Student: The target is the bacterial toxin ParE1/3/4: MSVRGKRVVLRREAVRSIDDAVDHYLQEAGAAVALKFVAALEEAWRHLRDFPSTGALRYGAELTIPGLRFWPLNKFPYLVFYIEREDEVDVLLVLHGSRDIPASLQADA

The starting nanobody, numbered sequentially like the target, is: DVQLQASGGGSVQAGGSLRLSCVASQNISSFFLMGWYRQVPGSQRERVALILNEAISYAGSVEGRFTISRDNAKNSIYLQMNNLKPEDSAVYYCRARGSGDYWGQGTQVTVSS

Here is the predicted structure of the unmutated complex.
Amino acid sequence: MSVRGKRVVLRREAVRSIDDAVDHYLQEAGAAVALKFVAALEEAWRHLRDFPSTGALRYGAELTIPGLRFWPLNKFPYLVFYIEREDEVDVLLVLHGSRDIPASLQADA
Amino acid sequence: DVQLQASGGGSVQAGGSLRLSCVASQNISSFFLMGWYRQVPGSQRERVALILNEAISYAGSVEGRFTISRDNAKNSIYLQMNNLKPEDSAVYYCRARGSGDYWGQGTQVTVSS
Repeated sequence: MSVRGKRVVLRREAVRSIDDAVDHYLQEAGAAVALKFVAALEEAWRHLRDFPSTGALRYGAELTIPGLRFWPLNKFPYLVFYIEREDEVDVLLVLHGSRDIPASLQADA
Repeated sequence: DVQLQASGGGSVQAGGSLRLSCVASQNISSFFLMGWYRQVPGSQRERVALILNEAISYAGSVEGRFTISRDNAKNSIYLQMNNLKPEDSAVYYCRARGSGDYWGQGTQVTVSS
């Protein structure tokens, strides 16, 4: 069966932020909620694989990061920040919507 | 209680290849994150290659040279390391995360120039 979407690739900071988010939910809400957060990530990966151009354009011009998009997680206050590449979806960071997004992206870009 | 057994390390000349294996004591389909980190004495562990659900993450220094894979039937993950460089020398640790977060004991890789 042919794969129609682009491979989702995570940068170091995206992995770290996911680890931190899982730690947060395990500590504050328990394993069931943490696993739902993981399921929301998996749903986001599938969506972005198939429909990478659907994320909102914001911060890209302000931060001089061409093509920067974000996609909100279902039922969680986290945003997936990514750039659509020719062969892949390049996920830069996964952040809680209350974080200082410009500072976080420039430190890791 | 999950146990991870890493193996496959060794000494090799620059340009050579090694394949690391990590065998879990239970079904690896229960983990959303699996992969490999490495550590040089005096430094923090750094990500090498991870599978995170269906997403993949490689450190930039190993991209194109290393390939991570999983075999659910054998409860194992692998790291194929090609075109090895002296800066790849480290202890390599496998990691598996679900509701718990588990680490293997590590396997030494030494690449001589």

All structures and binding effects here are computed predictions, not measurements.

Does the mutant with F32V, L52D, N53T and R95L improve on the starting design, our first template?

Tutor: No, predicted binding falls sharply, and no reliable pose emerges. In the template, binder Phe32 rests on target Val22 and Val38, Leu52 on target Leu10 and Ile18, and Asn53 on target Glu42, while Arg95 forms a salt bridge with target Asp19. Putting a charge against a hydrophobic patch and removing a salt bridge could both hurt.

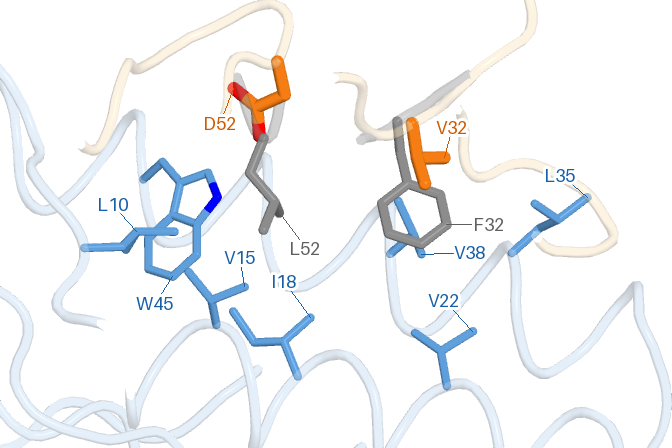
L52D and F32V laid onto the template's pose near target Leu10, Ile18, Val22 and Val38, with old side chains gray, new ones orange and target residues blue. These views use one predicted model apiece and draw its polar contacts as dashes; the description keeps to bonds found in a majority of the models.

Student: Is it fair to say that L33V outperforms the template?

Tutor: No, it is predicted to underperform. Binder Leu33, in CDR1, only grazes target Asp19, and valine makes no lasting contact. Binder Leu50 also loses its packing on target Val15, so the effect may be indirect.

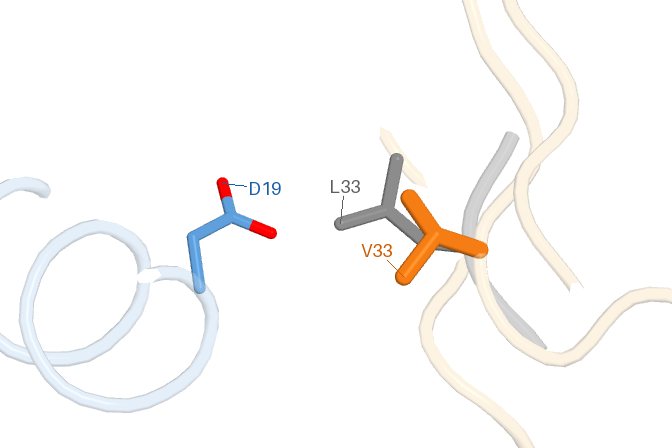
L33V beside target Asp19.

Student: Do F32R, N53H, E54D and A55W cost us anything?

Tutor: Yes, a great deal of predicted binding, and the pose becomes uncertain. Binder Ala55, in CDR2, fits against target Val8, Leu10 and Trp45, where tryptophan may be too large. Arginine at binder position 32 also brings charge to two target valines. Neither effect is isolated.

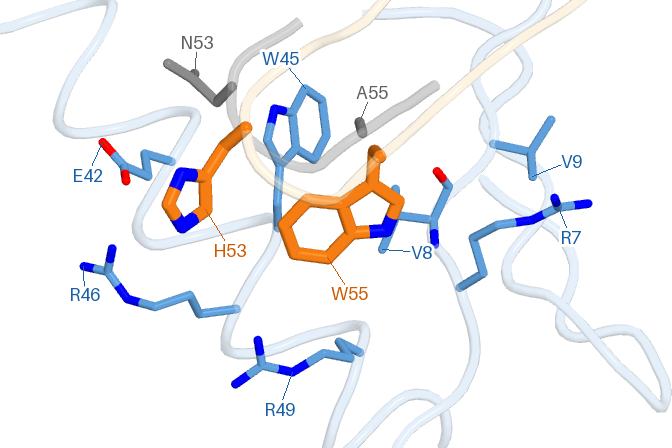
A55W and N53H laid onto the template's pose near target Val8, Glu42 and Trp45.

Student: Does binding improve with L52F, E54D, A55D and I56P?

Tutor: No, it is predicted to decline steeply, and the pose shifts. Binder Phe52 reaches additional target residues, Val15 and Val38, but Asp55 keeps only target Leu10 and Asp54 has no steady partner. Binder Ile56 makes backbone hydrogen bonds with Val8 and Leu10 of the target's strand. Proline, which lacks a backbone NH, loses them, and binder Ser57 loses its bond to that strand too.

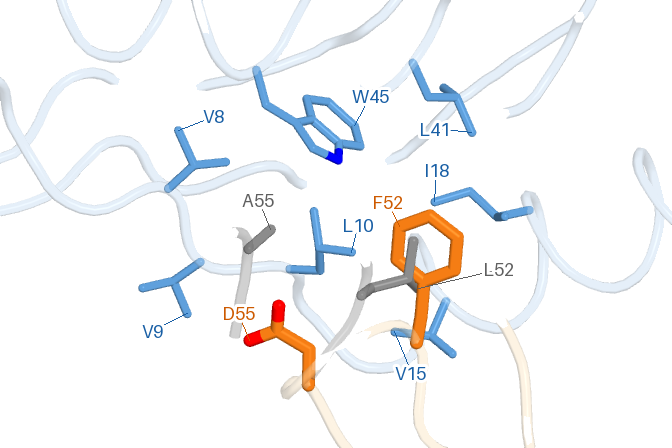
L52F and A55D among target Val8, Leu10, Val15, Ile18 and Trp45.

Student: Would F32Y, I56L, S57A and R95G together beat the template?

Tutor: No, the prediction is far worse, with no dependable pose. Alanine lacks the hydroxyl with which binder Ser57 can bond to target Leu10's backbone, and glycine cannot replace binder Arg95's bridge to target Asp19. Any of the four edits could contribute.

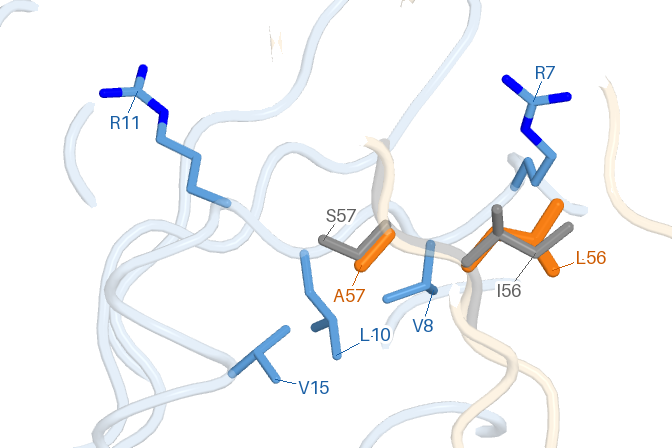
I56L and S57A near target Arg7, Val8 and Leu10.

Student: Is there a price for R95Y with R97E?

Tutor: Yes, a large predicted loss, leaving no trustworthy pose. Both CDR3 arginines pair with Asp19 on a target helix, and binder Arg97 also bridges to target Asp23 and leans on Val22. Glutamate would probably be repelled by those acids.

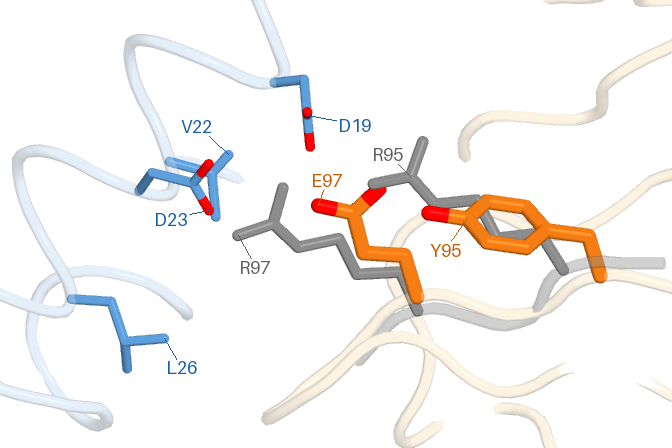
R97E and R95Y near target Asp19, Val22 and Asp23.

Student: Is binding better with R95K and R97Q?

Tutor: No, it is predicted to be much worse, again without a settled pose. Lysine keeps one positive charge and glutamine can hydrogen-bond, but together they apparently cannot replace two arginines at the target's aspartates.

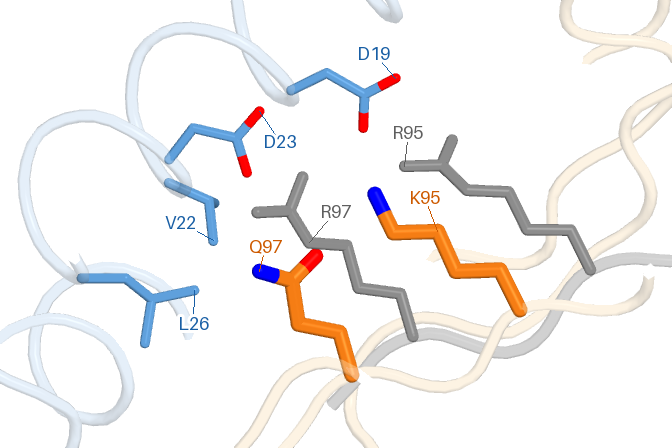
R97Q and R95K near target Asp19, Asp23 and Leu26.

Student: Does E54D alone outperform the template?

Tutor: No, the prediction is on a par, so we keep the template. Binder Glu54 bridges to target Arg49 and packs against Arg46. The shorter aspartate loses both contacts and sits near the like-charged target Glu42, which suggests those contacts contribute little.

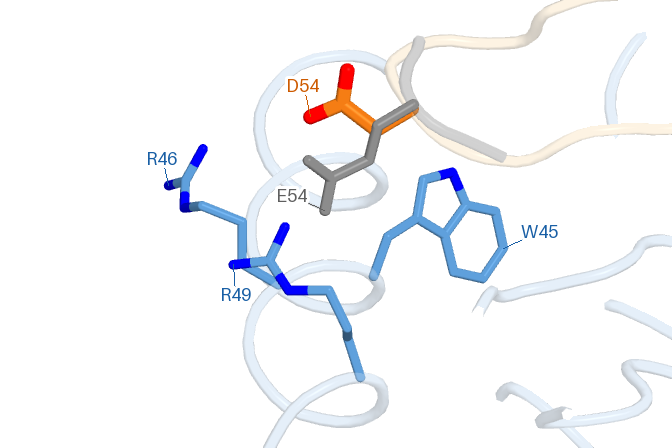
E54D near target Trp45, Arg46 and Arg49.

Student: Do we lose anything with F32M, E54W, I56Y and R97W?

Tutor: Yes, predicted binding drops heavily, and no pose is convincing. Tryptophan cannot make binder Arg97's salt bridges to target Asp19 and Asp23. That is a plausible cause, though the edit comes with two more new aromatics and the loss of binder Phe32's ring.

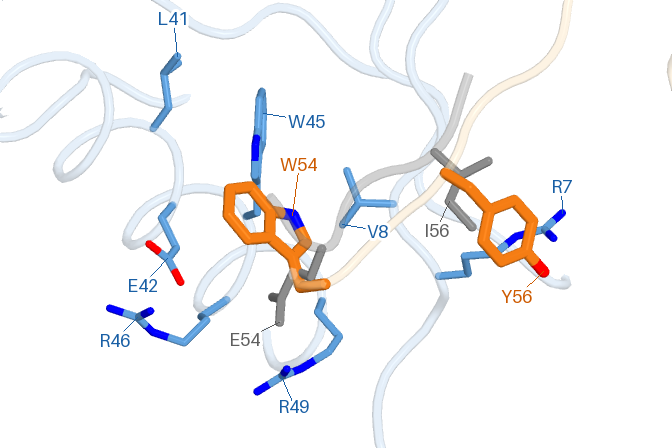
E54W and I56Y laid onto the template's pose near target Arg7, Val8, Arg46 and Arg49.

Student: Do F32Y and N53L improve binding?

Tutor: Yes, predicted binding improves, and this mutant becomes the template. Binder Tyr32 covers the same target valines as phenylalanine. Where binder Asn53 touches only target Glu42, leucine adds target Val38, Leu41 and Trp45. Covering that hydrophobic helix face is the likelier reason, although the two edits come together.

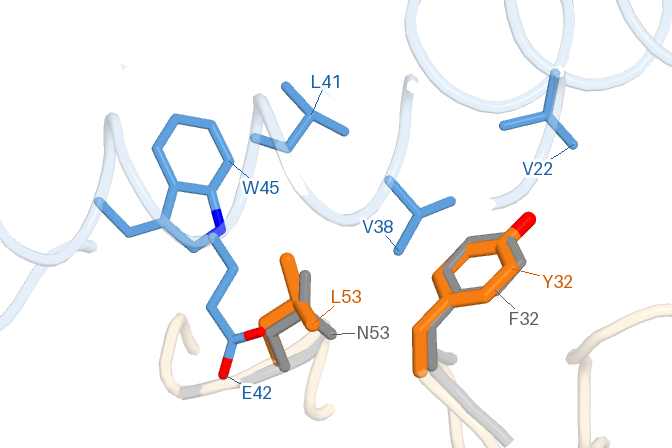
N53L and F32Y against target Val22, Val38, Leu41, Glu42 and Trp45.

Student: Is it fair to say that I56L outperforms this template?

Tutor: Yes, it is predicted to, and we carry it forward. Binder Leu56 keeps the backbone hydrogen bonds to target Val8 and Leu10 but gives up the packing on target Arg7 that isoleucine has in that template. The contacts don't explain the gain.

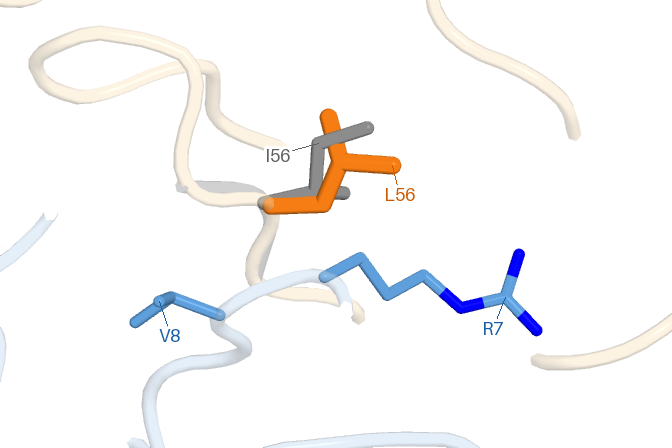
I56L beside target Arg7 and Val8.

Student: Do L53Y and L56M cost us binding?

Tutor: Yes, the prediction is worse. Binder Met56 preserves the strand pairing, and Glu54 gains contacts with target Arg46, but Tyr53 misses target Leu41. The ring may fit that helix face less well than leucine, though methionine could share the blame.

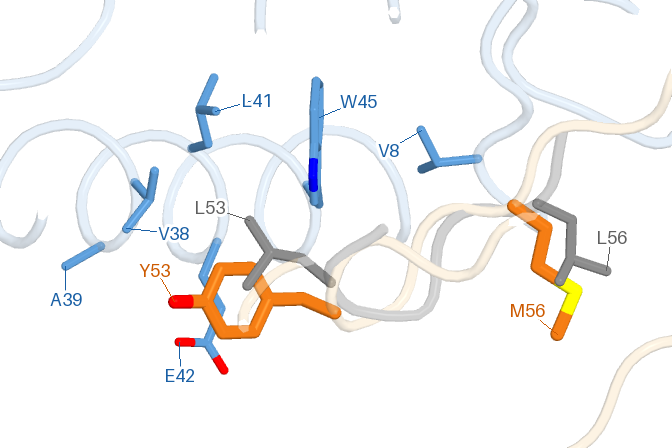
L53Y and L56M near target Val8, Val38, Leu41 and Trp45.

Student: Does L56I with S99T improve on the template?

Tutor: No, predicted binding is about level, and the template stays. Binder Ile56 regains target Arg7. In CDR3, Ser99 only brushes target Leu26, Ala31 and Leu35, while threonine packs against the last two. That might offset undoing the helpful I56L.

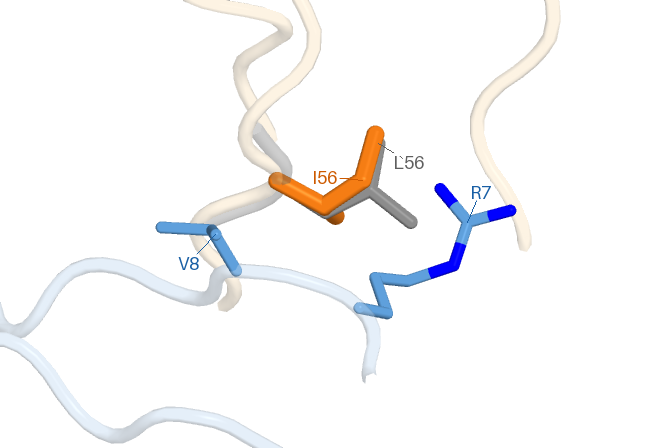
L56I beside target Arg7 and Val8.

Student: Would S57A with R95M come out ahead?

Tutor: No, it is predicted to fall far behind, with no reliable pose. The edits remove binder Ser57's hydroxyl, beside target Leu10's backbone, and binder Arg95's charge, beside target Asp19. Either or both may be needed.

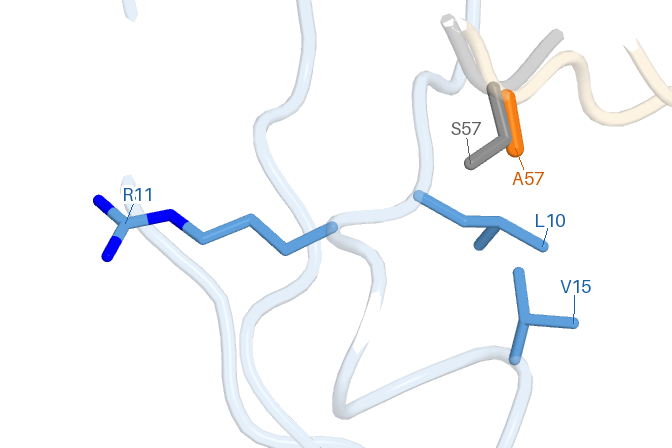
S57A near target Leu10, Arg11 and Val15.

Student: Does A55E carry a cost?

Tutor: Yes, a severe one in the prediction, and this single edit leaves the pose unresolved. Binder Ala55 nestles among target Val8, Leu10 and Trp45, a spot that seems too tight and hydrophobic for glutamate. That fits the poor showing of the mutants with tryptophan or aspartate there.

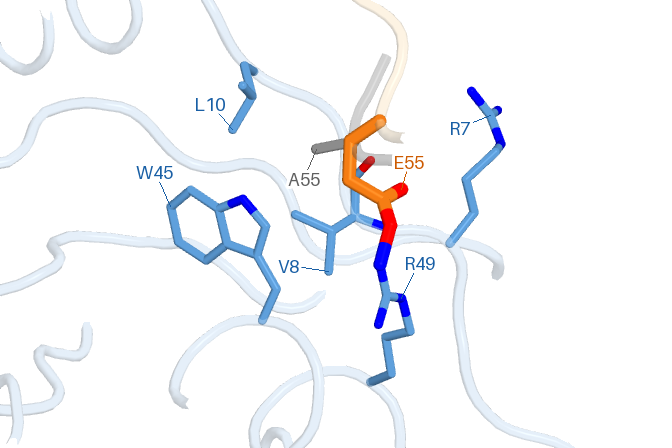
A55E near target Val8, Leu10 and Trp45.

Student: Is binding improved by Y32F, M34L, L52V and S99I?

Tutor: Yes, the prediction improves, and all four enter the template. Binder Ile99 packs against target Leu26, Ala31 and Leu35, which serine hardly reaches, and binder Arg97 adds a hydrogen bond to target Asp19's backbone. Binder Val52 loses target Ile18 but keeps Leu10 and a backbone hydrogen bond to Trp45. Binder Phe32 retains both target valines, and position 34 has no steady contact before or after. The new hydrophobic packing is a likely contributor, but no edit is isolated.

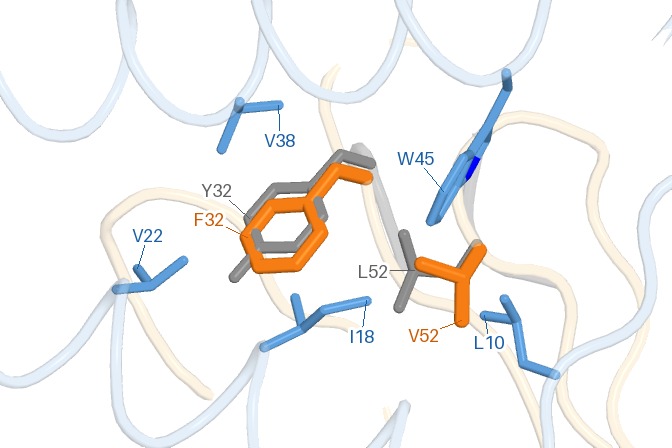
L52V and Y32F near target Leu10, Ile18, Val22, Val38 and Trp45.

Student: Do L33E, L56F, R95Y and R97Y together outperform that template?

Tutor: No, they are predicted to do far worse. Binder Phe56 keeps the strand pairing, but Tyr95 finds no steady partner and Tyr97 offers only a hydrogen bond to target Asp23. Binder Glu33 puts negative charge beside target Asp19, now stripped of its salt bridges, so repulsion probably replaces attraction. Binder Leu50 and Ile99 lose packing too.

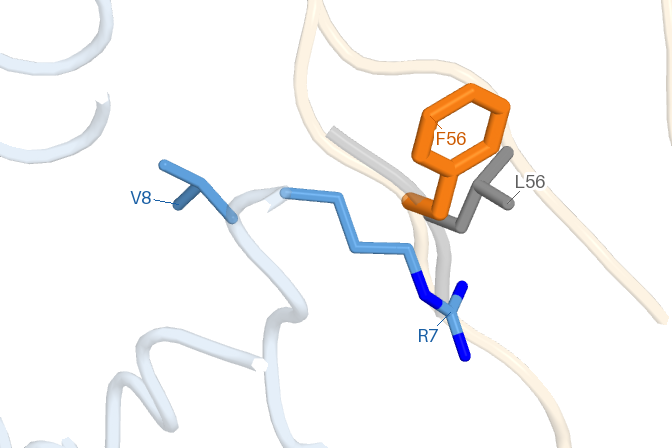
L56F, one of the four edits, beside target Arg7 and Val8.

Student: Does V52R cost us anything?

Tutor: Yes, predicted binding collapses, with no credible pose. Binder Val52 lies against target Leu10, near Ile18, and a long, charged side chain probably cannot settle on that hydrophobic surface. The mutant with aspartate there also fares badly, though with other edits.

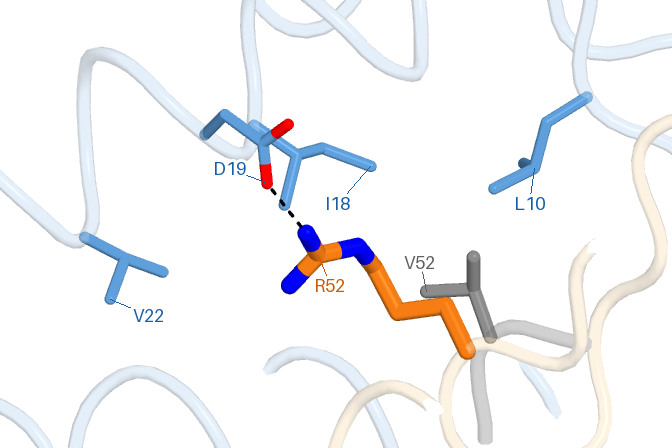
V52R near target Leu10, Ile18, Asp19 and Val22.

Student: Does L56F alone improve binding?

Tutor: No, it is predicted to be about equal, so leucine stays. Binder Phe56 makes the same backbone bonds to target Val8 and Leu10. This suggests that the large loss in the recent four-edit mutant comes from its other edits.

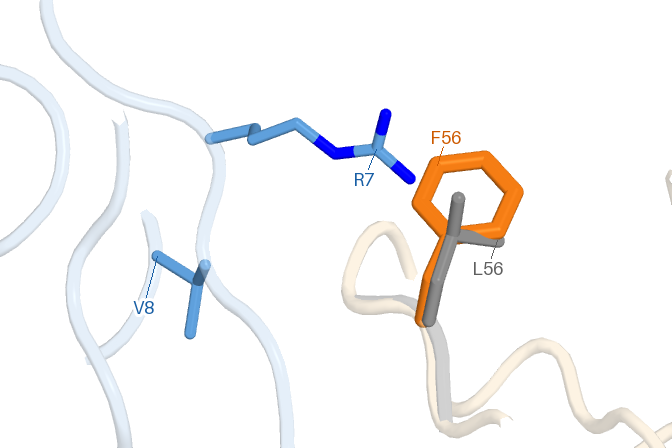
L56F alone beside target Arg7 and Val8.

Student: Which design is best overall?

Tutor: The current template, which adds M34L, L52V, N53L, I56L and S99I to the start. It is predicted to bind far better, with a confidently modelled interface: DVQLQASGGGSVQAGGSLRLSCVASQNISSFFLLGWYRQVPGSQRERVALIVLEALSYAGSVEGRFTISRDNAKNSIYLQMNNLKPEDSAVYYCRARGIGDYWGQGTQVTVSS

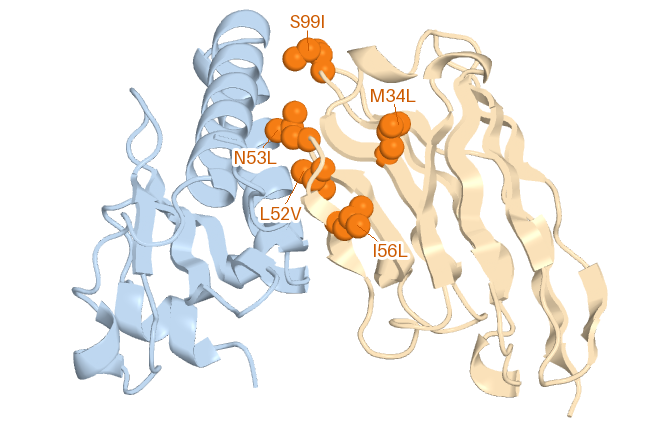
The final complex, with the target pale blue, the binder pale orange and side chains that differ from the start as orange spheres.

Student: What does this target want from a binder?

Tutor: The predictions favor a CDR2 that pairs with the target's strand. Binder position 56 bonds through its backbone to target Val8 and Leu10, with leucine or phenylalanine serving about equally, and Ser57 adds another hydrogen bond.

They favor hydrophobic side chains of suitable size: a small alanine at binder position 55, valine or leucine at 52, leucine at 53 against target Val38, Leu41 and Trp45, an aromatic ring at 32 over target Val22 and Val38, and isoleucine at 99 against target Leu26, Ala31 and Leu35.

They also favor arginines at binder positions 95 and 97, facing target Asp19 and Asp23. Every mutant replacing either does far worse, although neither is changed alone. Binder Glu54's salt bridge seems dispensable.

The predictions argue against charge at binder positions 52 and 55 and against shortening Leu33 to valine. Less certainly, they disfavor bulk at 55, proline at 56 and acidic side chains facing the target's aspartates.